# Minibinder design against a bacterial DUF559 domain-containing protein

The binder covers a surface made of an exposed strand edge, the helices on either side of it and a partly hydrophobic stretch near the C-terminus. That surface belongs to a bacterial DUF559 domain-containing protein. Nothing here is measured in a lab: the structures are predictions, and each effect is called from how the modelled interface scores.

Target sequence: MQLTNHHHLPYNPKLVERAKELRKNMTKAERKLWYEYLKNFQYRVHRQRPIDQFIVDFYCPELKLVIEIDGDSHNREDAQNYDLERTQILSGYGLTVIRFTNQEVLSNFEGVCGVIGSLIPPTPLDKGGFDPSLLRGFDPPNPP

Starting binder: MKRIKPLTLNVVPEKGGLILTPIKVELDGVTAEIYFQKPEKELEEVKRAFEKAQREYEEEEKKQ

Co-folded model of the target and the binder:
């Protein structure tokens, strides 16, 4: 497992080439969320970022936030077990994990952005990640 | 102003005195699960914050 100076999180370095390939071949939903919202997010977001043995779709280090878009997911039992195990490992690094479906991103994009925006605390994250008190009204900032 | 609706709070035990607390929310027809880990000793504080968020959502709905 390798730590990098940008993220302070270990990752399998064998995933680097696969991550590059995934960035070149993003799904339609991943491209929509990246180019229309996350690319210009107020905090830096990384695409297809290796963490541990996984490549997460989007990672925001400042918010300790992972955003994942489940593919046309099979509601298979082994896929659900993998998702839980993956989430437990990621959250063990102090990360907050949010999941959306492809359909939600493509068909209700404003709602997806609203959920993500509601996770931005009104004050800097000097003590850590998510707190349920952050589940308050969302009033996205006006662009200058 | 758009308001996120807090639906459920779950608790999943973890090792080392930690818990995973999945929260289900809804906004504009989107249902999302938010997963985060907290020390088990903070469980009551997490529950109170979630319940407060639920009450605030309910109070704002009454004003509509």
């Amino acid at each position: 497992m390798q730590l990098t100076n940008h993220h302070h999180l270990p990752y399998n370095p064998k995933l680097v080439e696969r991550a590059k390939e995934l960035r070149k071949n993003m799904t339609k939903a991943e491209r929509k969320l990246w180019y229309e919202y996350l690319k210009n997010f107020q905090y830096r977001v990384h695409r297809q970022r290796p963490i541990d043995q996984f490549i997460v779709d989007f990672y925001c280090p400042e918010l300790k936030l992972v955003i994942e878009i489940d593919g046309d997911s099979h509601n298979r039992e082994d896929a659900q077990n993998y998702d839980l195990e993956r989430t437990q490992i990621l959250s063990g690094y102090g990360l907050t994990v949010i999941r959306f479906t492809n359909q939600e991103v493509l068909s209700n994009f404003e709602g997806v952005c609203g959920v993500i925006g509601s996770l931005i605390p009104p004050t800097p994250l000097d003590k850590g990640g998510f707190d349920p008190s952050l589940l308050r009204g969302f009033d996205p900032p006006n662009p200058p | 102003m758009k308001r996120i609706k807090p639906l459920t709070l779950n608790v999943v035990p973890e090792k080392g005195g930690l818990i995973l607390t999945p929260i289900k929310v809804e906004l504009d027809g989107v249902t999302a699960e938010i997963y985060f880990q907290k020390p088990e000793k903070e469980l009551e504080e997490v529950k109170r914050a979630f319940e407060k968020a639920q009450r605030e959502y309910e109070e704002e709905e009454k004003k509509q």

The binder has 64 residues, so any residue numbered above 64 belongs to the target. Its third strand pairs with the target's strand through backbone hydrogen bonds from E33 to R99 and from Y35 to V97. Each variant applies a few swaps to the incumbent, the best design so far, and is compared with it.

## 1. I4L/A49V

I4, in the binder's N-terminal loop, rests on target V115 and L135. A49, in the binder's helix, touches target P132. The variant scores above the starting design and becomes the incumbent.

L4 keeps both contacts and adds S118, while V49 reaches S133 as well as P132. Both swaps stay hydrophobic and cover a little more target surface, which may explain the gain, though their shares cannot be separated.

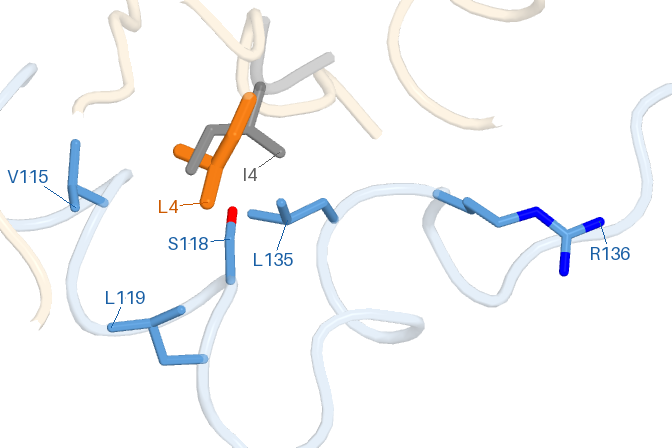
I4L beside target V115, S118 and L135, with the old side chain in gray, the new one in orange and target residues in blue. In every panel, a dashed line is a polar contact in that particular model; the text goes by what most predictions agree on, which may be fewer bonds.

## 2. V30A/T31K/K52Q

On the third strand, V30 sits against target F100, N108, G111 and V112, and the backbone of T31 hydrogen-bonds to E104. Helix residue K52 lies against target R136, two positive charges side by side. This combination scores far above the incumbent and replaces it.

A30 gives up F100 but keeps its other neighbours, and binder A32 loses I98. K31 retains the backbone bond, and Q52 still touches R136. Relief of charge repulsion is a plausible cause, as is an easier fit of alanine against the target helix at G111, but no swap is tested alone.

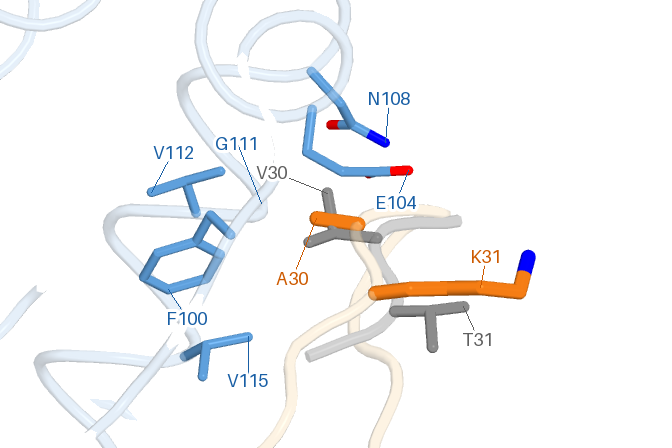
V30A and T31K near target F100, E104, N108, G111 and V112.

## 3. R3L/L27K

Loop residue R3 only grazes target L135 and R136, and L27, on the second strand, lies over G114 and V115. The result is far below the incumbent, and both swaps are dropped.

L3 meets F138 and P141 and forms a backbone hydrogen bond with D139, while K27 keeps the leucine's neighbours. The binder moves, with M1 settling on V115, S118 and L119 as L4 loses V115 and E14 loses Q88. A greasier N-terminus may encourage this rearrangement.

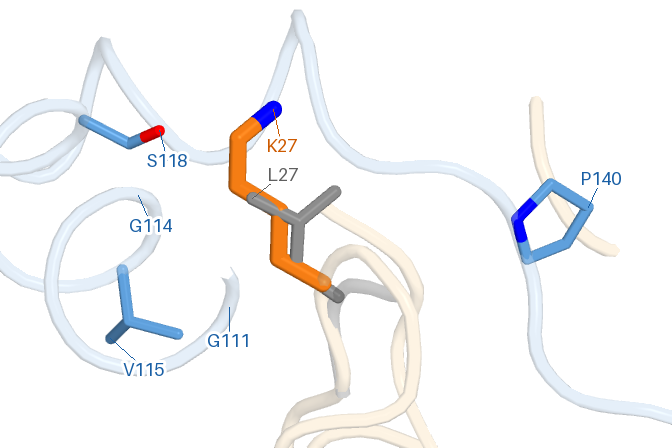
L27K with target G111, G114, V115 and S118.

## 4. R3L/E56D

R3, at the fringe of target L135 and R136, is swapped together with helix residue E56, which forms a salt bridge with R136. The variant scores far below the incumbent and is discarded.

L3 finds no consistent partner, and D56 merely brushes F138. The binder moves again, separating L4 from V115, E14 from Q88 and I23 from L135. R3L is common to both of these drops, making it the leading suspect even though the arginine makes little contact.

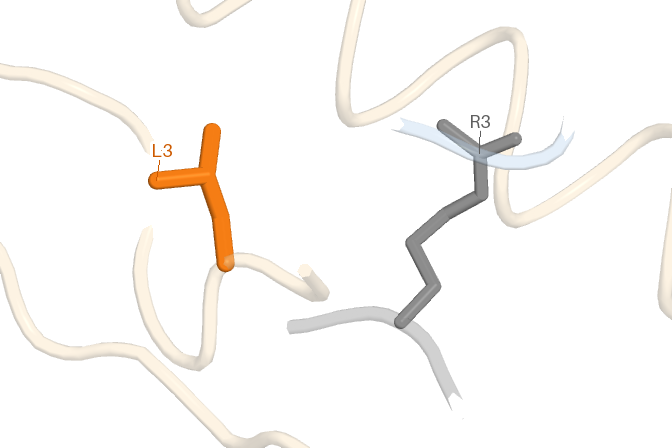
R3L with the incumbent overlaid on the variant, where no target residue is near enough to be drawn.

## 5. P22I/V49E

P22, on the second strand, has no lasting contact with the target, whereas V49 touches P132 and S133. The pair scores above the incumbent and is carried forward.

E49 keeps both contacts and adds a salt bridge to R136, so a complementary charge is one likely contributor. I22 remains out of contact, but it could help indirectly, since isoleucine suits a strand better than proline does.

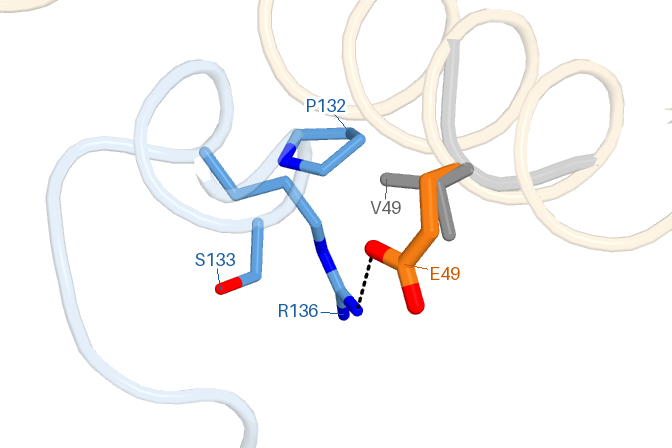
V49E beside target P132, S133 and R136.

## 6. D28N/V46I

D28, in the loop before the third strand, skims target N108 and G111. Helix residue V46 rests on P132. The variant scores level with the incumbent, which stays.

N28 is just as peripheral, and I46 holds the same proline. Binder L4 picks up L135 and K38 picks up G129, to no evident benefit. These conservative swaps seem to leave the important interactions alone.

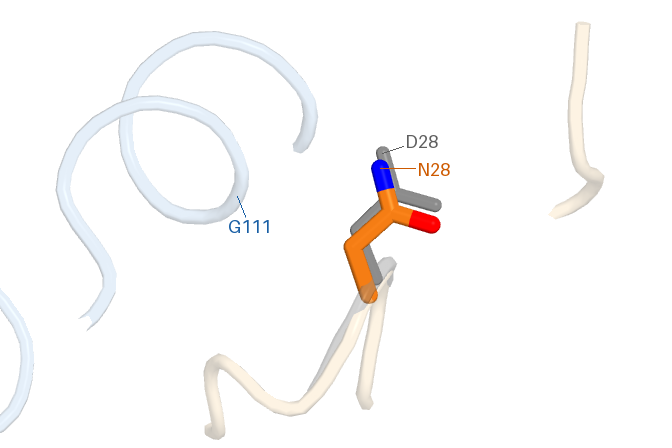
D28N near target G111.

## 7. L20F/D28L/A32R

L20, on the second strand, is marginally in touch with target L84, Q88 and S91, as D28 is with N108 and G111. A32, on the third strand, sits against F100. The variant lands far below the incumbent and is not kept.

Locally the swaps look productive. F20 covers L84, T87, Q88 and S91, and L28 touches E110 and G111 with a backbone bond to N108. R32 contacts F100, bonds to the R99 backbone and forms a salt bridge with E104.

However, the backbone bonds from binder E33 to R99 and K31 to E104 disappear, as does the contact of A30 with V112. The bulky arginine probably pries the paired strands apart, although F20 may also contribute.

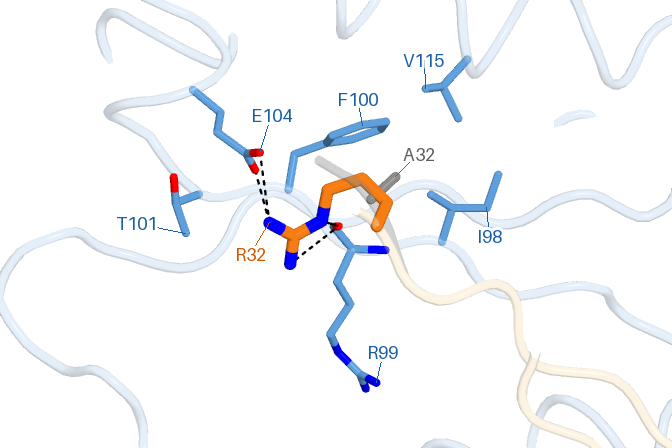
A32R among target I98, R99, F100, T101 and E104.

## 8. E14Q/L27W

E14, on the first strand, lightly brushes target Q88 and S91, and L27 covers G114 and V115. The variant scores on a par with the incumbent, so neither swap is retained.

Q14 settles against Q88, and W27 spreads over G111, G114, V115 and S118. The glycines of this target helix apparently leave room for a large ring, but the extra coverage brings no predicted advantage.

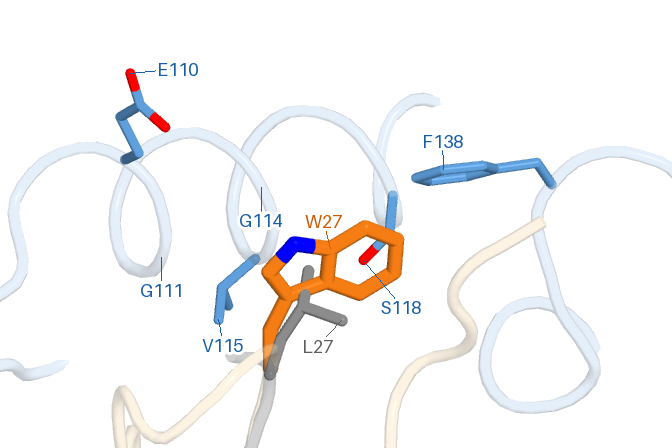
L27W over target G111, G114, V115 and S118.

## 9. I23V/L27R/Q52E

I23, on the second strand, touches target L135, L27 touches G114 and V115, and Q52 touches R136. The outcome is essentially unchanged, and the incumbent stands.

V23 still reaches L135. R27 keeps G114 and trades V115 for a hydrogen bond to S118, suggesting a site exposed enough to accept charge. E52 lies against R136 without a salt bridge, perhaps because binder E49 and E56 already engage it.

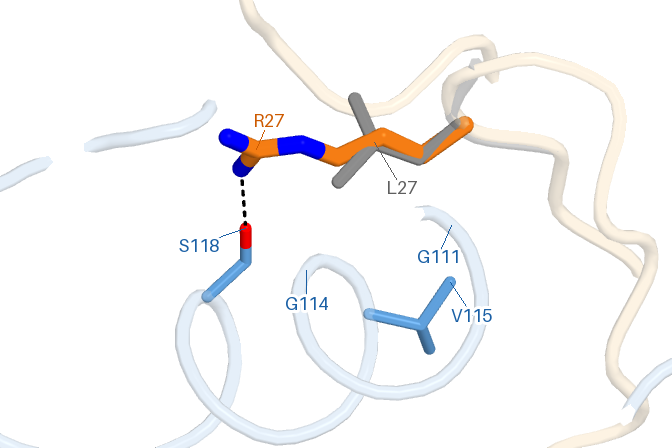
L27R beside target G114, V115 and S118.

## 10. F36Y/E56N

F36, on the third strand, lies against target F130 and P132, and E56 holds its salt bridge with R136. This variant ties with the incumbent and is set aside.

Y36 keeps both contacts, so there seems to be space for a hydroxyl. N56 touches R136 without the charge pairing, which appears dispensable here. Small gains at N108 accompany lost contacts with L119, S133 and the R136 backbone.

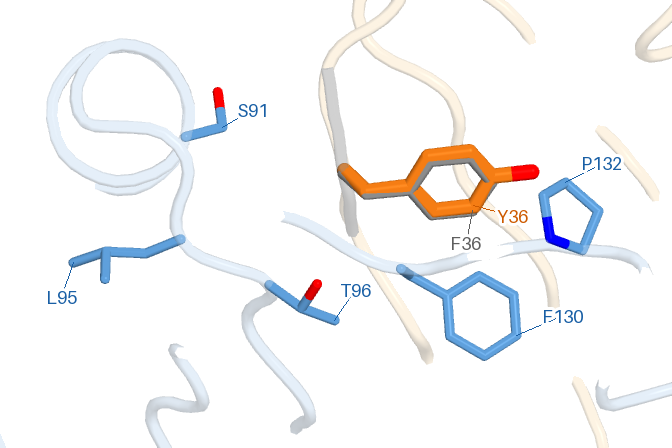
F36Y near target L95, F130 and P132.

## 11. L27K/Q52E/E56D

L27 rests on target G114 and V115, while Q52 and E56 both meet R136, the latter through a salt bridge. The variant scores about the same as the incumbent, which remains in place.

K27 and E52 keep their predecessors' contacts, and D56 forms the salt bridge while binder E49 loses its own. F36 leaves P132, and E14 and Q37 gain hydrogen bonds around Q88 and S91. L27K and E56D are tolerated in this background, strengthening the inference that R3L drives the drops in variants 3 and 4.

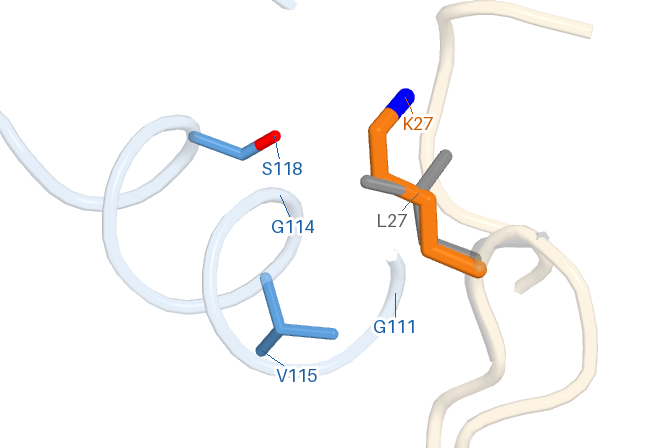
L27K against target G111, G114, V115 and S118.

## 12. D28P/E33P

D28 is at the edge of target N108 and G111, and E33 pairs with R99 through the backbone. The variant falls far below the incumbent and is rejected.

The prediction gives no reliable placement for the binder, so new contacts cannot be read. Proline lacks an amide hydrogen and distorts strands, so P33 probably breaks the pairing. P28 may also strain its loop.

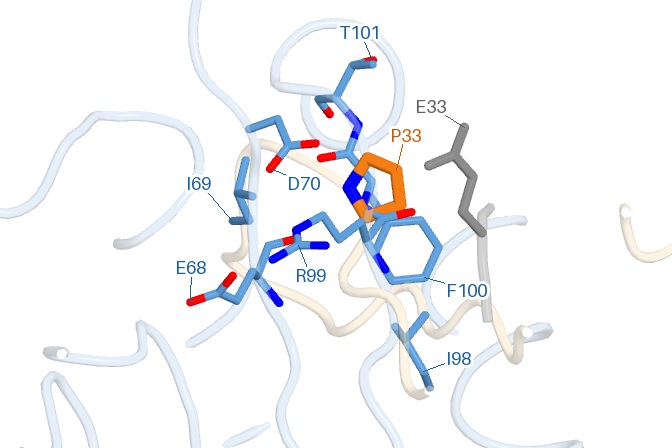
E33P, overlaid on the incumbent's complex, near target I98, R99 and F100.

## 13. R3Q/L20T/K31R

In this incumbent, R3 hydrogen-bonds to the backbone of target R136. L20 grazes L84, Q88 and S91, and the K31 backbone bonds to E104. The variant scores neither above nor below the incumbent and is not adopted.

Q3 and R31 preserve those bonds, and T20 adds one to Q88. Position 3 appears not to need a positive charge, since a neutral polar side chain serves.

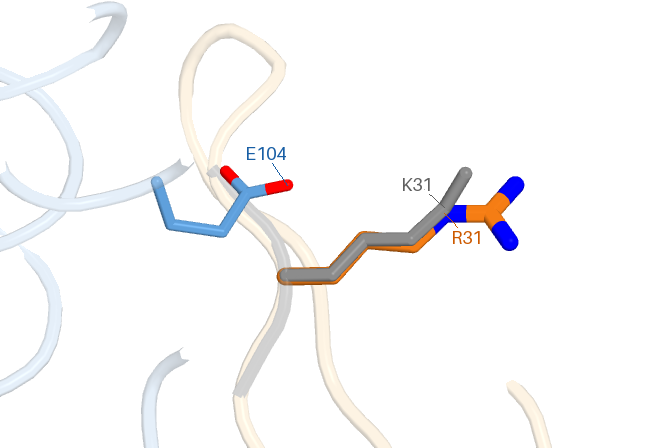
K31R next to target E104.

## 14. R3Q/D28F

R3 bonds to the target's R136 backbone, and D28 makes glancing contact with N108 and G111. The two swaps score even with the incumbent, and it carries on.

Q3 only brushes R136 this time, so that hydrogen bond looks optional. F28 lies on E110 and G111, a rim site that seems to offer an aromatic ring little burial.

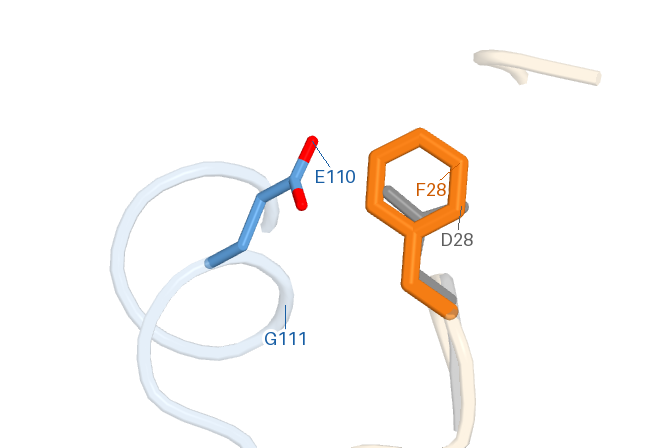
D28F beside target E110 and G111.

## 15. Y35F/A53R

Y35 lies across target T87, V97 and R99 and pairs with the V97 backbone. Helix residue A53 touches L135. The variant scores comparably to the incumbent, which is retained.

F35 keeps all of these interactions, suggesting that the hydroxyl is unnecessary. R53 contacts F138 instead of L135, and the binder repositions, gaining contacts at N108 and I98 while its I34 leaves L119 and F130. The contacts do not explain why this movement costs nothing.

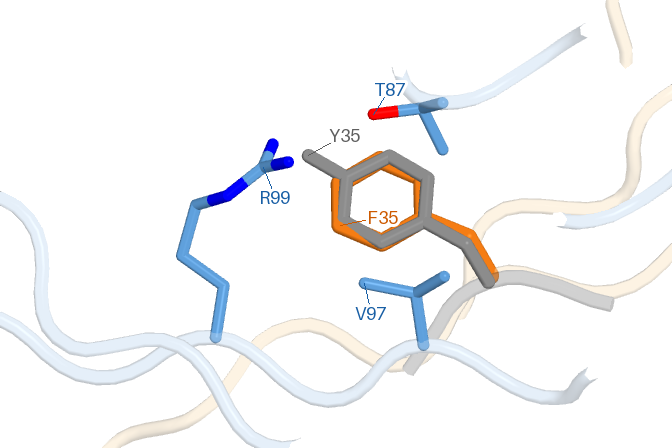
Y35F against target T87, V97 and R99.

## 16. E14L/K31P

E14 skims target Q88 and S91, and K31 donates a backbone hydrogen bond to E104. The variant scores in line with the incumbent and goes no further.

L14 rests on Q88, and P31 touches E104 but cannot make the bond. F36 loses P132, while binder D28 and Q37 gain hydrogen bonds that may compensate. Proline is probably tolerated here because position 31 lies outside the central strand pairing.

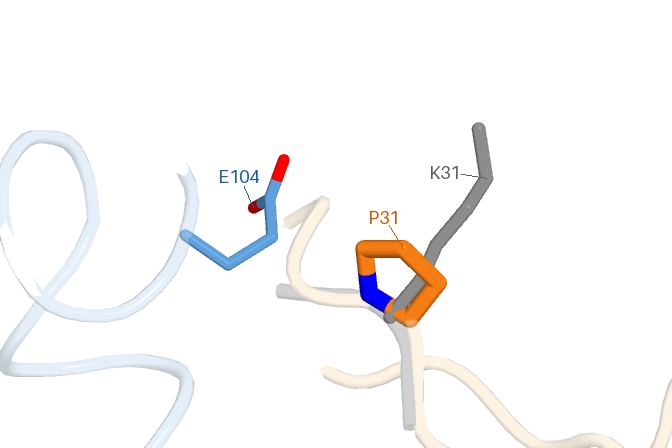
K31P beside target E104.

## 17. D28L/E56Q

D28 sits loosely by target N108 and G111, and E56 is salt-bridged to R136. The variant scores much the same as the incumbent and does not displace it.

L28 touches E110 and G111, and Q56 exchanges the salt bridge for a hydrogen bond to the R136 backbone. D28L is tolerated here, which points to A32R or L20F as the problem in variant 7.

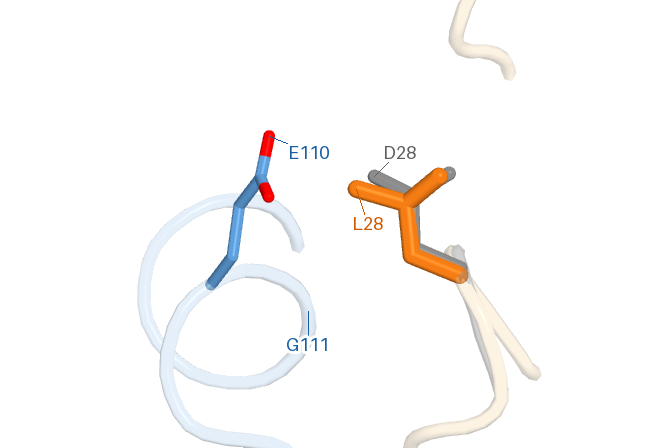
D28L near target E110 and G111.

## The best design

Variant 5 is the best overall. It carries I4L/P22I/V30A/T31K/A49E/K52Q relative to the starting design, scores far above it and has a confidently predicted interface.

Final binder: MKRLKPLTLNVVPEKGGLILTIIKVELDGAKAEIYFQKPEKELEEVKREFEQAQREYEEEEKKQ

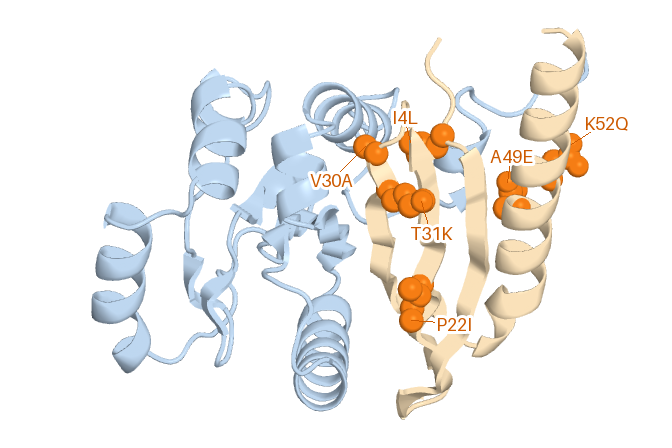
The whole final complex, with the target in pale blue, the binder in pale orange and side chains that differ from the start as orange spheres.

## What this target wants from a binder

The predictions favor an intact strand pairing, with binder positions 33 and 35 bonded to target R99 and V97. Small side chains at 30 and 32 suit the surface at G111, V112 and F100. Aromatic rings fit at 35 and 36, with or without a hydroxyl. Aliphatic residues at 4, 23, 34 and 46 cover the hydrophobic surface formed by V115, L119, F130, P132 and L135.

Around target R136, the favored helix has an acid at 49, a neutral or acidic residue at 52, and an acid or amide at 56. Neither salt bridge appears essential by itself. Position 3 does best when polar, while 14, 27 and 28 accept varied chemistry without a predicted gain.

The swaps to avoid, each inferred from combined changes, are leucine at 3, proline at 33 and a bulky residue at 32, with phenylalanine at 20 also under suspicion. Above all, the predictions favor preserving the backbone pairing over adding side-chain contacts at its expense.